Shaping a minibinder for a nuclear transport factor 2 family protein

An exposed phenylalanine sits on a strand of the target, a nuclear transport factor 2 family protein from Pseudomonadota, in a site that also holds valines and charged side chains. The binder is a helical miniprotein of 79 residues. All structures and binding effects here are model predictions, and none is an experimental finding.

Target sequence: MQDIPDKAAIEAAGLDILDRHMAALNAYDAKAMAALMHFPHPRLAEGKVTVYDGPDSNPMDLFDRLKAQDDWHHSEWNERELIQFNANKAHWRLVYTRFRTDGSVIGVYDSLYILTRLDGRWGIQSRSSFGP

Starting binder: MTPEEREAANAAVRRRLHALSALIKYYRRRGTPRIKALIRQLIYILADIGQNIGTERGRRADREWTAKFEELIEAIKKQ

A model of the two together, with the target as the first chain:
Amino acid sequence: MQDIPDKAAIEAAGLDILDRHMAALNAYDAKAMAALMHFPHPRLAEGKVTVYDGPDSNPMDLFDRLKAQDDWHHSEWNERELIQFNANKAHWRLVYTRFRTDGSVIGVYDSLYILTRLDGRWGIQSRSSFGP
Amino acid sequence: MTPEEREAANAAVRRRLHALSALIKYYRRRGTPRIKALIRQLIYILADIGQNIGTERGRRADREWTAKFEELIEAIKKQ
């Protein structure tokens, strides 16, 4: 008999990781960000693939650029939906807003995150973004 | 537009974004596909408003948003 994945447990684990991911991002904490990822971690955006090879590969590098170019201050989730999953992989449809220091909107973006469970730990393995 | 007017416009956009985020969460398991699509469309139009504060494009997007919000209300009433 094949085990059926526990959707509620997978959903709860994913929401917790996504909460902590956003908190680490908004605290500008590269170590906390890396701790929530699995590596190699590809990010697909703007027709490019950027691969973060390990925890020391500076997973906050995008936000260095966004601060300089757009005055990025913080992001917030608008929607988080578990769309496909099994016991060891989950695809999350996400929408988030980026804000400037003065509270104005930089943009609202779609994204897909792929979470994987490796050695009993869920982590963010990959991101595909419709924004920079 | 004055700094005070711009700040108020930005705050209004943020309030509408927060409200729509709560609505998509509420209707994810309770809404029809049309209701959910309308809420998502409202979020994207609101981004356009927020990126174009003080411009004709922004005012046009705001009118589009208002019309789309009326569609959402009608869809909810029919559910």

Each round makes swaps in the baseline, the best binder so far, and is compared with it.

Round 1 tries Y44F on helix 2, where the tyrosine rests on target V108 and hydrogen-bonds to target D110. Should this be considered a gain-of-binding variant?

Result: Yes, it gains predicted binding and becomes the baseline. F44 gives up the hydrogen bond and lies against target V95, V108, Y109 and D110. Without its hydroxyl, the ring probably settles better on this largely nonpolar patch.

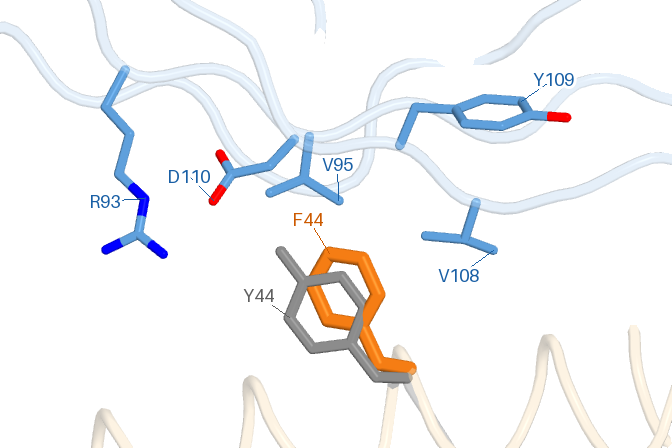
Y44F is shown with the old side chain gray, the new one orange, and target R93, V95, V108, Y109 and D110 blue. Each close-up shows one of several predicted models, with close polar atoms joined by dashes; a bond that most other predictions lack is treated as absent in the text.

Round 2 tries N10H/L17M/A47L, replacing residues that touch target S104, F99 and V108, respectively. Is the binder improved?

Result: It appears not; predicted binding worsens sharply. No reliable bound structure emerges. Crowding by the new side chains is plausible, but no single swap can be blamed.

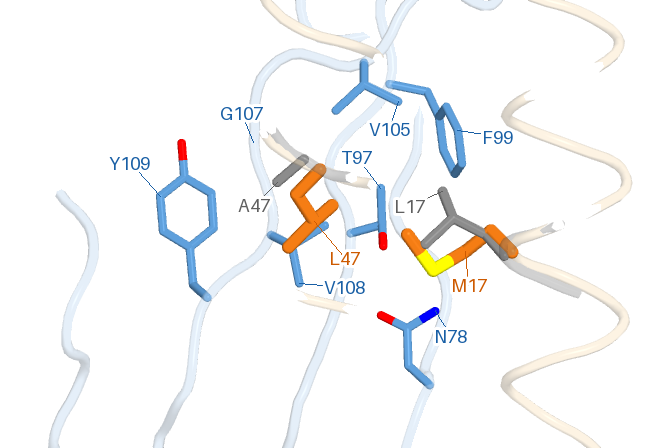
L17M and A47L are laid onto the earlier pose near target F99, V105 and V108.

Round 3 tries E7A/L17I/G50S. On helix 1, E7 has no steady partner and L17 meets target F99; on helix 2, G50 grazes target V105. Does the variant bind less or more avidly?

Result: Less avidly, the model predicts. S50 hydrogen-bonds to the backbone of target V105, but I17 loses F99 and only brushes its neighbors. That lost packing may outweigh the new bond.

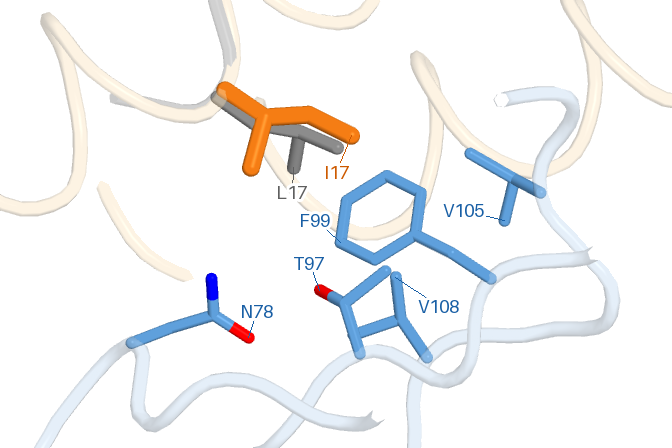
L17I is shown with target N78, T97, F99 and V105.

Round 4 tries K25E on helix 1, where the lysine has no lasting target contact. Is binding stronger or weaker?

Result: Neither; it is predicted to be about equal, and the baseline stays. E25 hardly reaches target R80, perhaps too loosely for their opposite charges to help.

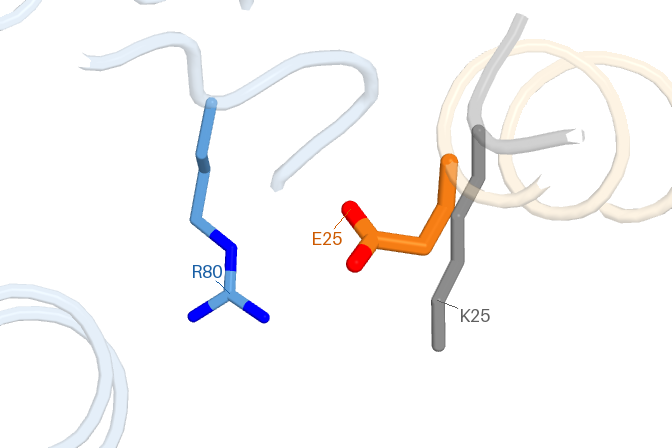
K25E is shown with target R80.

Round 5 tries R29N/F44M/G50Y. Loop residue R29 forms a salt bridge with target E11, F44 covers the patch around target V108, and G50 grazes target V105. Is this a gain-of-binding variant?

Result: No, it loses much of its predicted binding and cannot be placed with confidence. The missing charge, the missing ring or the bulky tyrosine could each contribute.

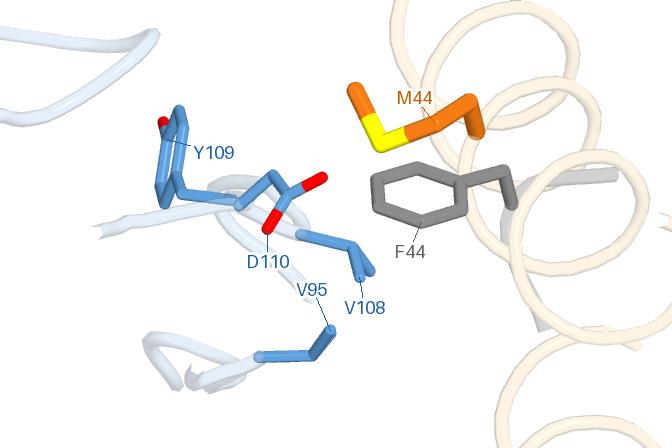
F44M is shown with target V95, V108, Y109 and D110.

Round 6 tries R28Y/R29P/F44I. Both arginines pair with target E11, while F44 lies on target V95 and V108. Do these swaps improve the binder?

Result: It appears not; modelled binding is far worse, again with no dependable pose. Removing both partners of E11 along with the ring may loosen two parts of the interface at once.

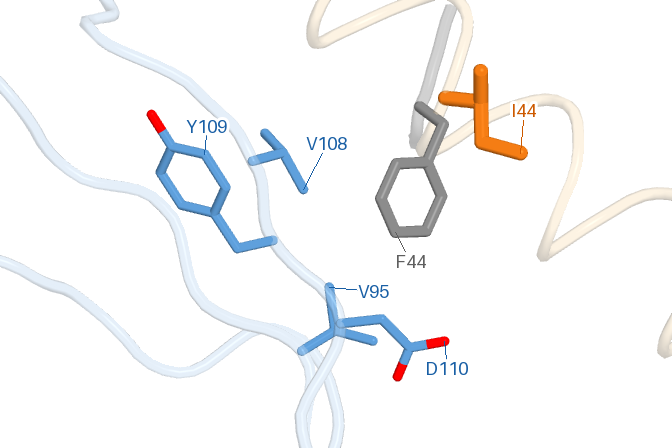
F44I is laid onto the earlier pose beside target V95, V108, Y109 and D110.

Round 7 tries R40Q/A47G on helix 2. R40 forms salt bridges with target E79 and E81, close to the like charge of target R93, and A47 touches target V108. Is the target bound less or more avidly?

Result: Less avidly, by prediction. Q40 hydrogen-bonds to target E79 and R93, G47 makes only faint contact, and binder R28 loses target E11. The lost salt bridges are a possible cause, though neither swap is tested alone.

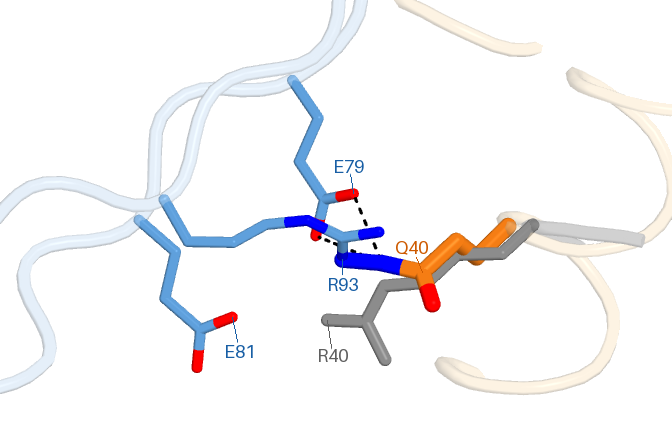
R40Q is shown with target E79, E81 and R93.

Round 8 tries I24N/K25E on helix 1. I24 leans on target E79, and K25 has no steady partner. Which word fits the binding, stronger or weaker?

Result: Stronger in the model, and both swaps join the baseline. N24 hydrogen-bonds to the backbone of target N78, and E25 forms a salt bridge with target R80. Binder R28 trades target E11 for L15 and the R80 backbone. Since K25E alone is neutral, a polar residue at 24 probably helps, by itself or by letting E25 engage.

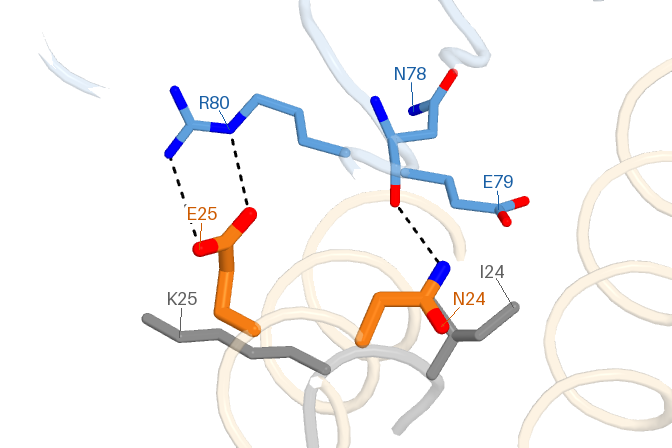
I24N/K25E is shown with target N78, E79 and R80.

Round 9 tries H18R/N24H. On helix 1, H18 hydrogen-bonds to target E76, and N24 to the backbone of target N78. Does this count as a gain of binding?

Result: No, the predicted effect is neutral, so neither swap is kept. R18 forms a salt bridge with target E76, and H24 bonds to the backbone of target R80. The new polar links seem worth about as much as the old.

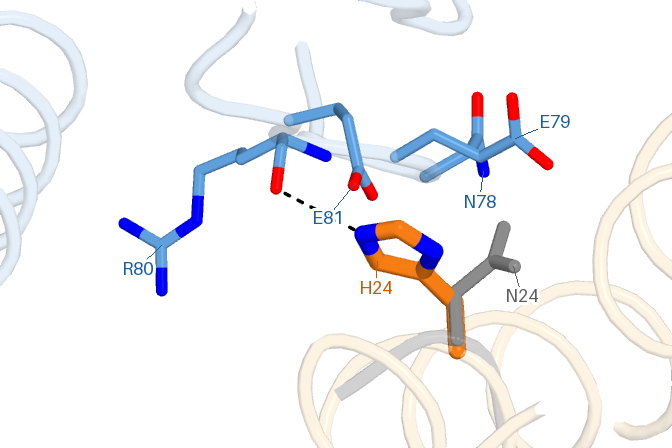
N24H is shown with target N78, E79, R80 and E81.

Round 10 tries F44I alone, replacing the ring that contacts target V95, V108 and D110. Is the binder improved?

Result: It appears not; computed binding worsens. I44 holds no steady contact with the target. Being nonpolar is apparently insufficient here, as the shorter, branched side chain lacks the ring's reach.

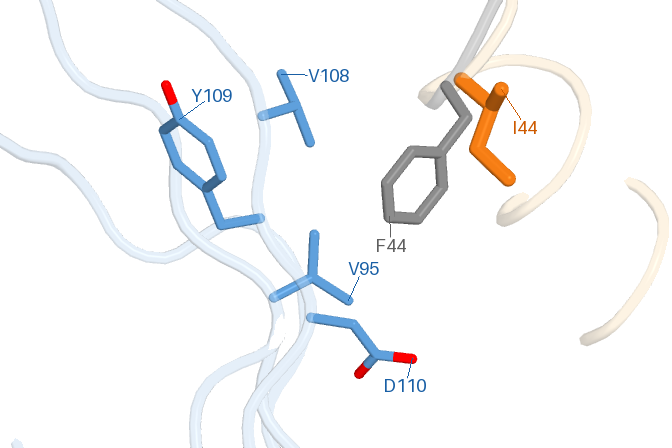
F44I is shown with target V95, V108, Y109 and D110.

Round 11 tries E7D/L17R/E25G. E7 skims target D102, L17 rests on target F99, and E25 pairs with target R80. Does this variant bind less or more avidly?

Result: Far less avidly, the model predicts, and its placement is uncertain. A charge at the nonpolar contact with F99 may be costly, and glycine both removes a salt bridge and tends to weaken helices.

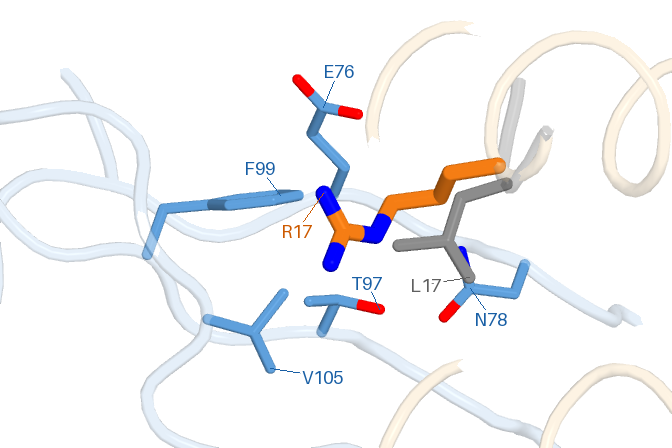
L17R is laid onto the earlier pose near target E76, T97 and F99.

Round 12 tries N10F/L17Y/N24F. N10 touches target S104, L17 meets target F99, and N24 bonds to the backbone of target N78. Is binding stronger or weaker?

Result: Much weaker, as predicted by the model. The three rings touch more of the target, yet the backbone bond to N78 disappears, as does the one from binder R14 to target G103. Added bulk may disturb the fit those bonds need.

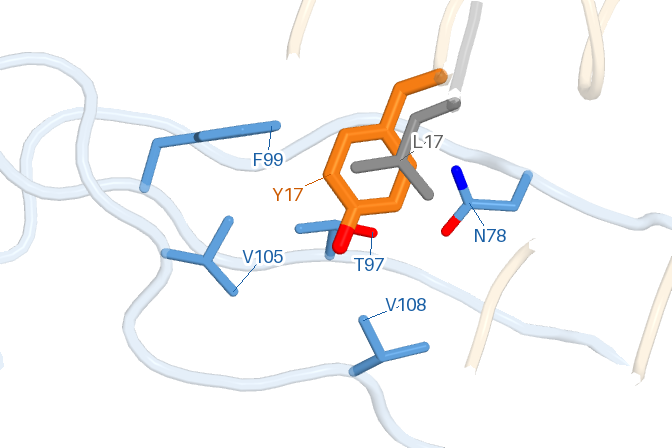
L17Y is shown with target T97, F99, V105 and V108.

Round 13 tries H18E/R29L/K36R. H18 bonds to target E76, while R29 and helix 2 residue K36 form salt bridges with target E11 and E81. Should this be called a gain-of-binding variant?

Result: No, the predicted loss is large. L29 and R36 scarcely reach those partners, and E18 puts a negative charge beside target E76. Poorer charge matching is the likely reason.

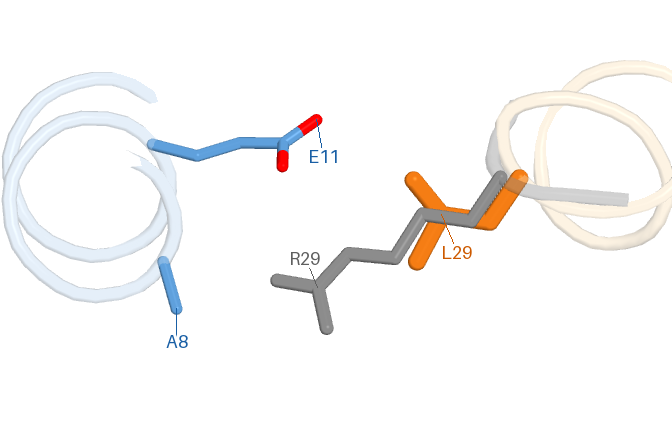
R29L is shown with target A8 and E11.

Round 14 tries E25V/R40P. E25 pairs with target R80, and R40 now pairs with target E79 and D110. Does this improve the binder?

Result: It appears not; expected binding falls steeply. V25 loses steady contact and P40 only brushes target R93. Besides the lost salt bridges, proline may distort helix 2.

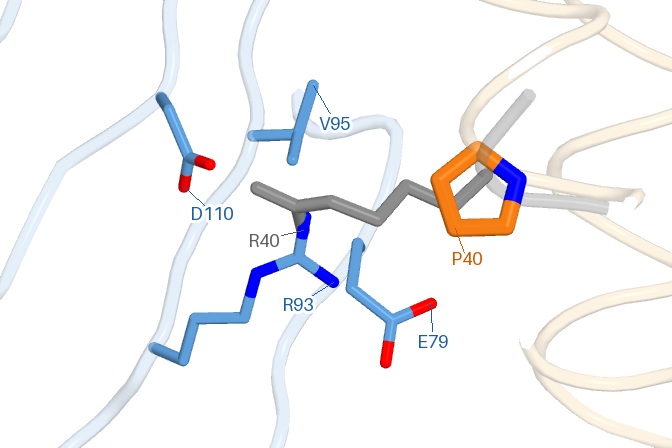
R40P is shown with target E79, R93, V95 and D110.

Round 15 tries I43S on helix 2, where the isoleucine sits against target N78. Is the target held less or more avidly?

Result: Less avidly in the model. S43 loses N78 and just grazes target V108, suggesting that serine is too small or too polar to fill this space.

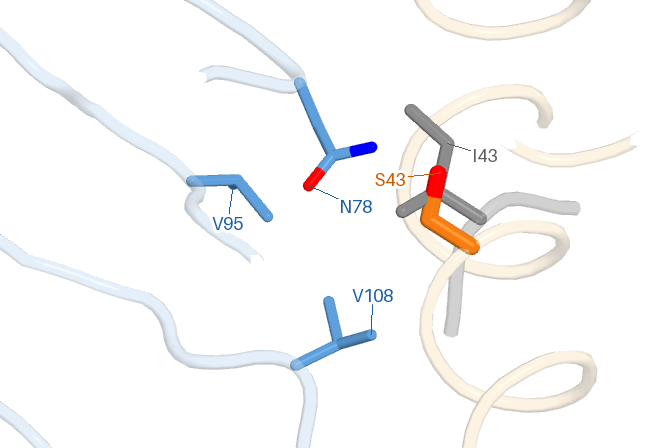
I43S is shown with target N78, V95 and V108.

Round 16 tries N24S. The asparagine bonds to the backbone of target N78 and leans on target E79. Which word fits, stronger or weaker?

Result: Neither; predicted binding is about equal, and the baseline keeps N24. Serine makes the same backbone bond, which may be why it serves as well.

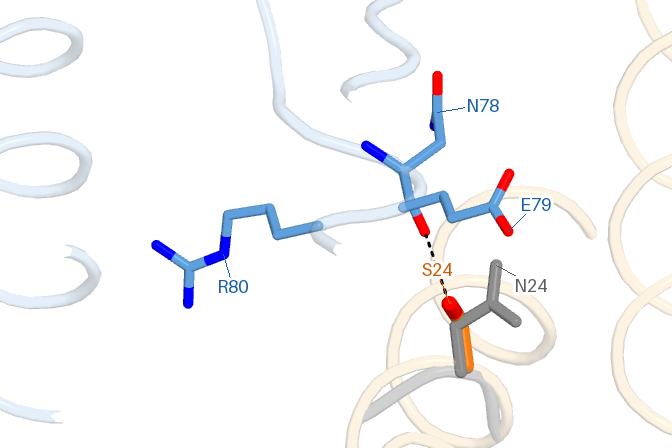
N24S is shown with target N78, E79 and R80.

Round 17 tries N24S/L46S/A47G. N24 bonds to the backbone of target N78, L46 on helix 2 has no steady target contact, and A47 touches target V108. Is this a gain-of-binding variant?

Result: Yes, it gains predicted binding and becomes the baseline. S24 keeps the backbone bond, S46 has no steady partner, and G47 skims target V105 and V108. Binder S21 and R28 gain links to target W77 and E11, but they also do so with the neutral N24S alone. L46S, A47G or both therefore seem to matter, though the contacts do not explain how.

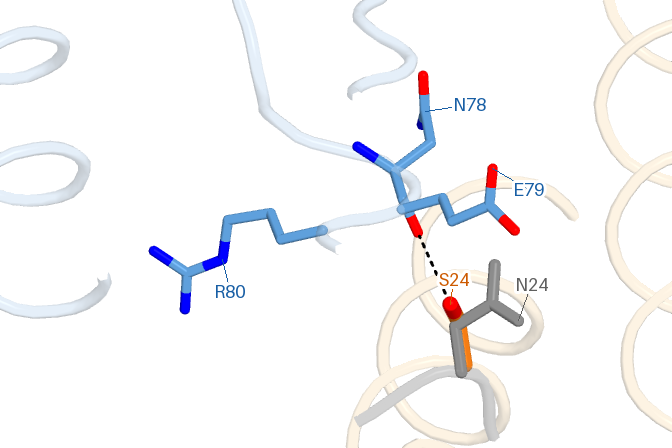
N24S is shown beside target N78, E79 and R80.

The best design overall carries I24S/K25E/Y44F/L46S/A47G and is predicted to bind far better than the start.

Final binder: MTPEEREAANAAVRRRLHALSALSEYYRRRGTPRIKALIRQLIFISGDIGQNIGTERGRRADREWTAKFEELIEAIKKQ

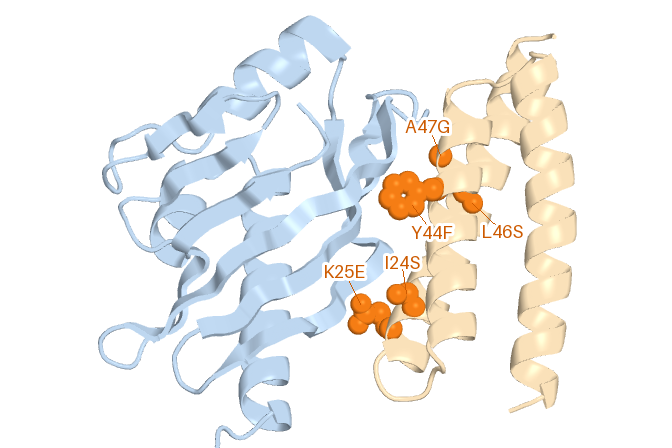
The final complex shows the target in pale blue and the binder in pale orange, with side chains that differ from the start as orange spheres.

What does this target want from a binder? The predictions favor phenylalanine at 44 over target V95 and V108, and a substantial nonpolar side chain such as isoleucine at 43, both supported by single swaps. Leucine at 17 against target F99 also looks preferred, though that evidence comes from combined swaps. At 24 they favor a polar side chain that bonds to the target backbone, together with glutamate at 25 facing target R80.

Around these, the predictions favor positive charges at 28, 29, 36 and 40 toward target E11, E81 and E79, and histidine or arginine at 18 toward target E76. Small residues suit 46 and 47 in the final combination. They disfavor trimming 43 or replacing the ring at 44, as well as combinations that add bulk near target F99, strip salt bridges, set an acid beside target E76 or put proline in helix 2.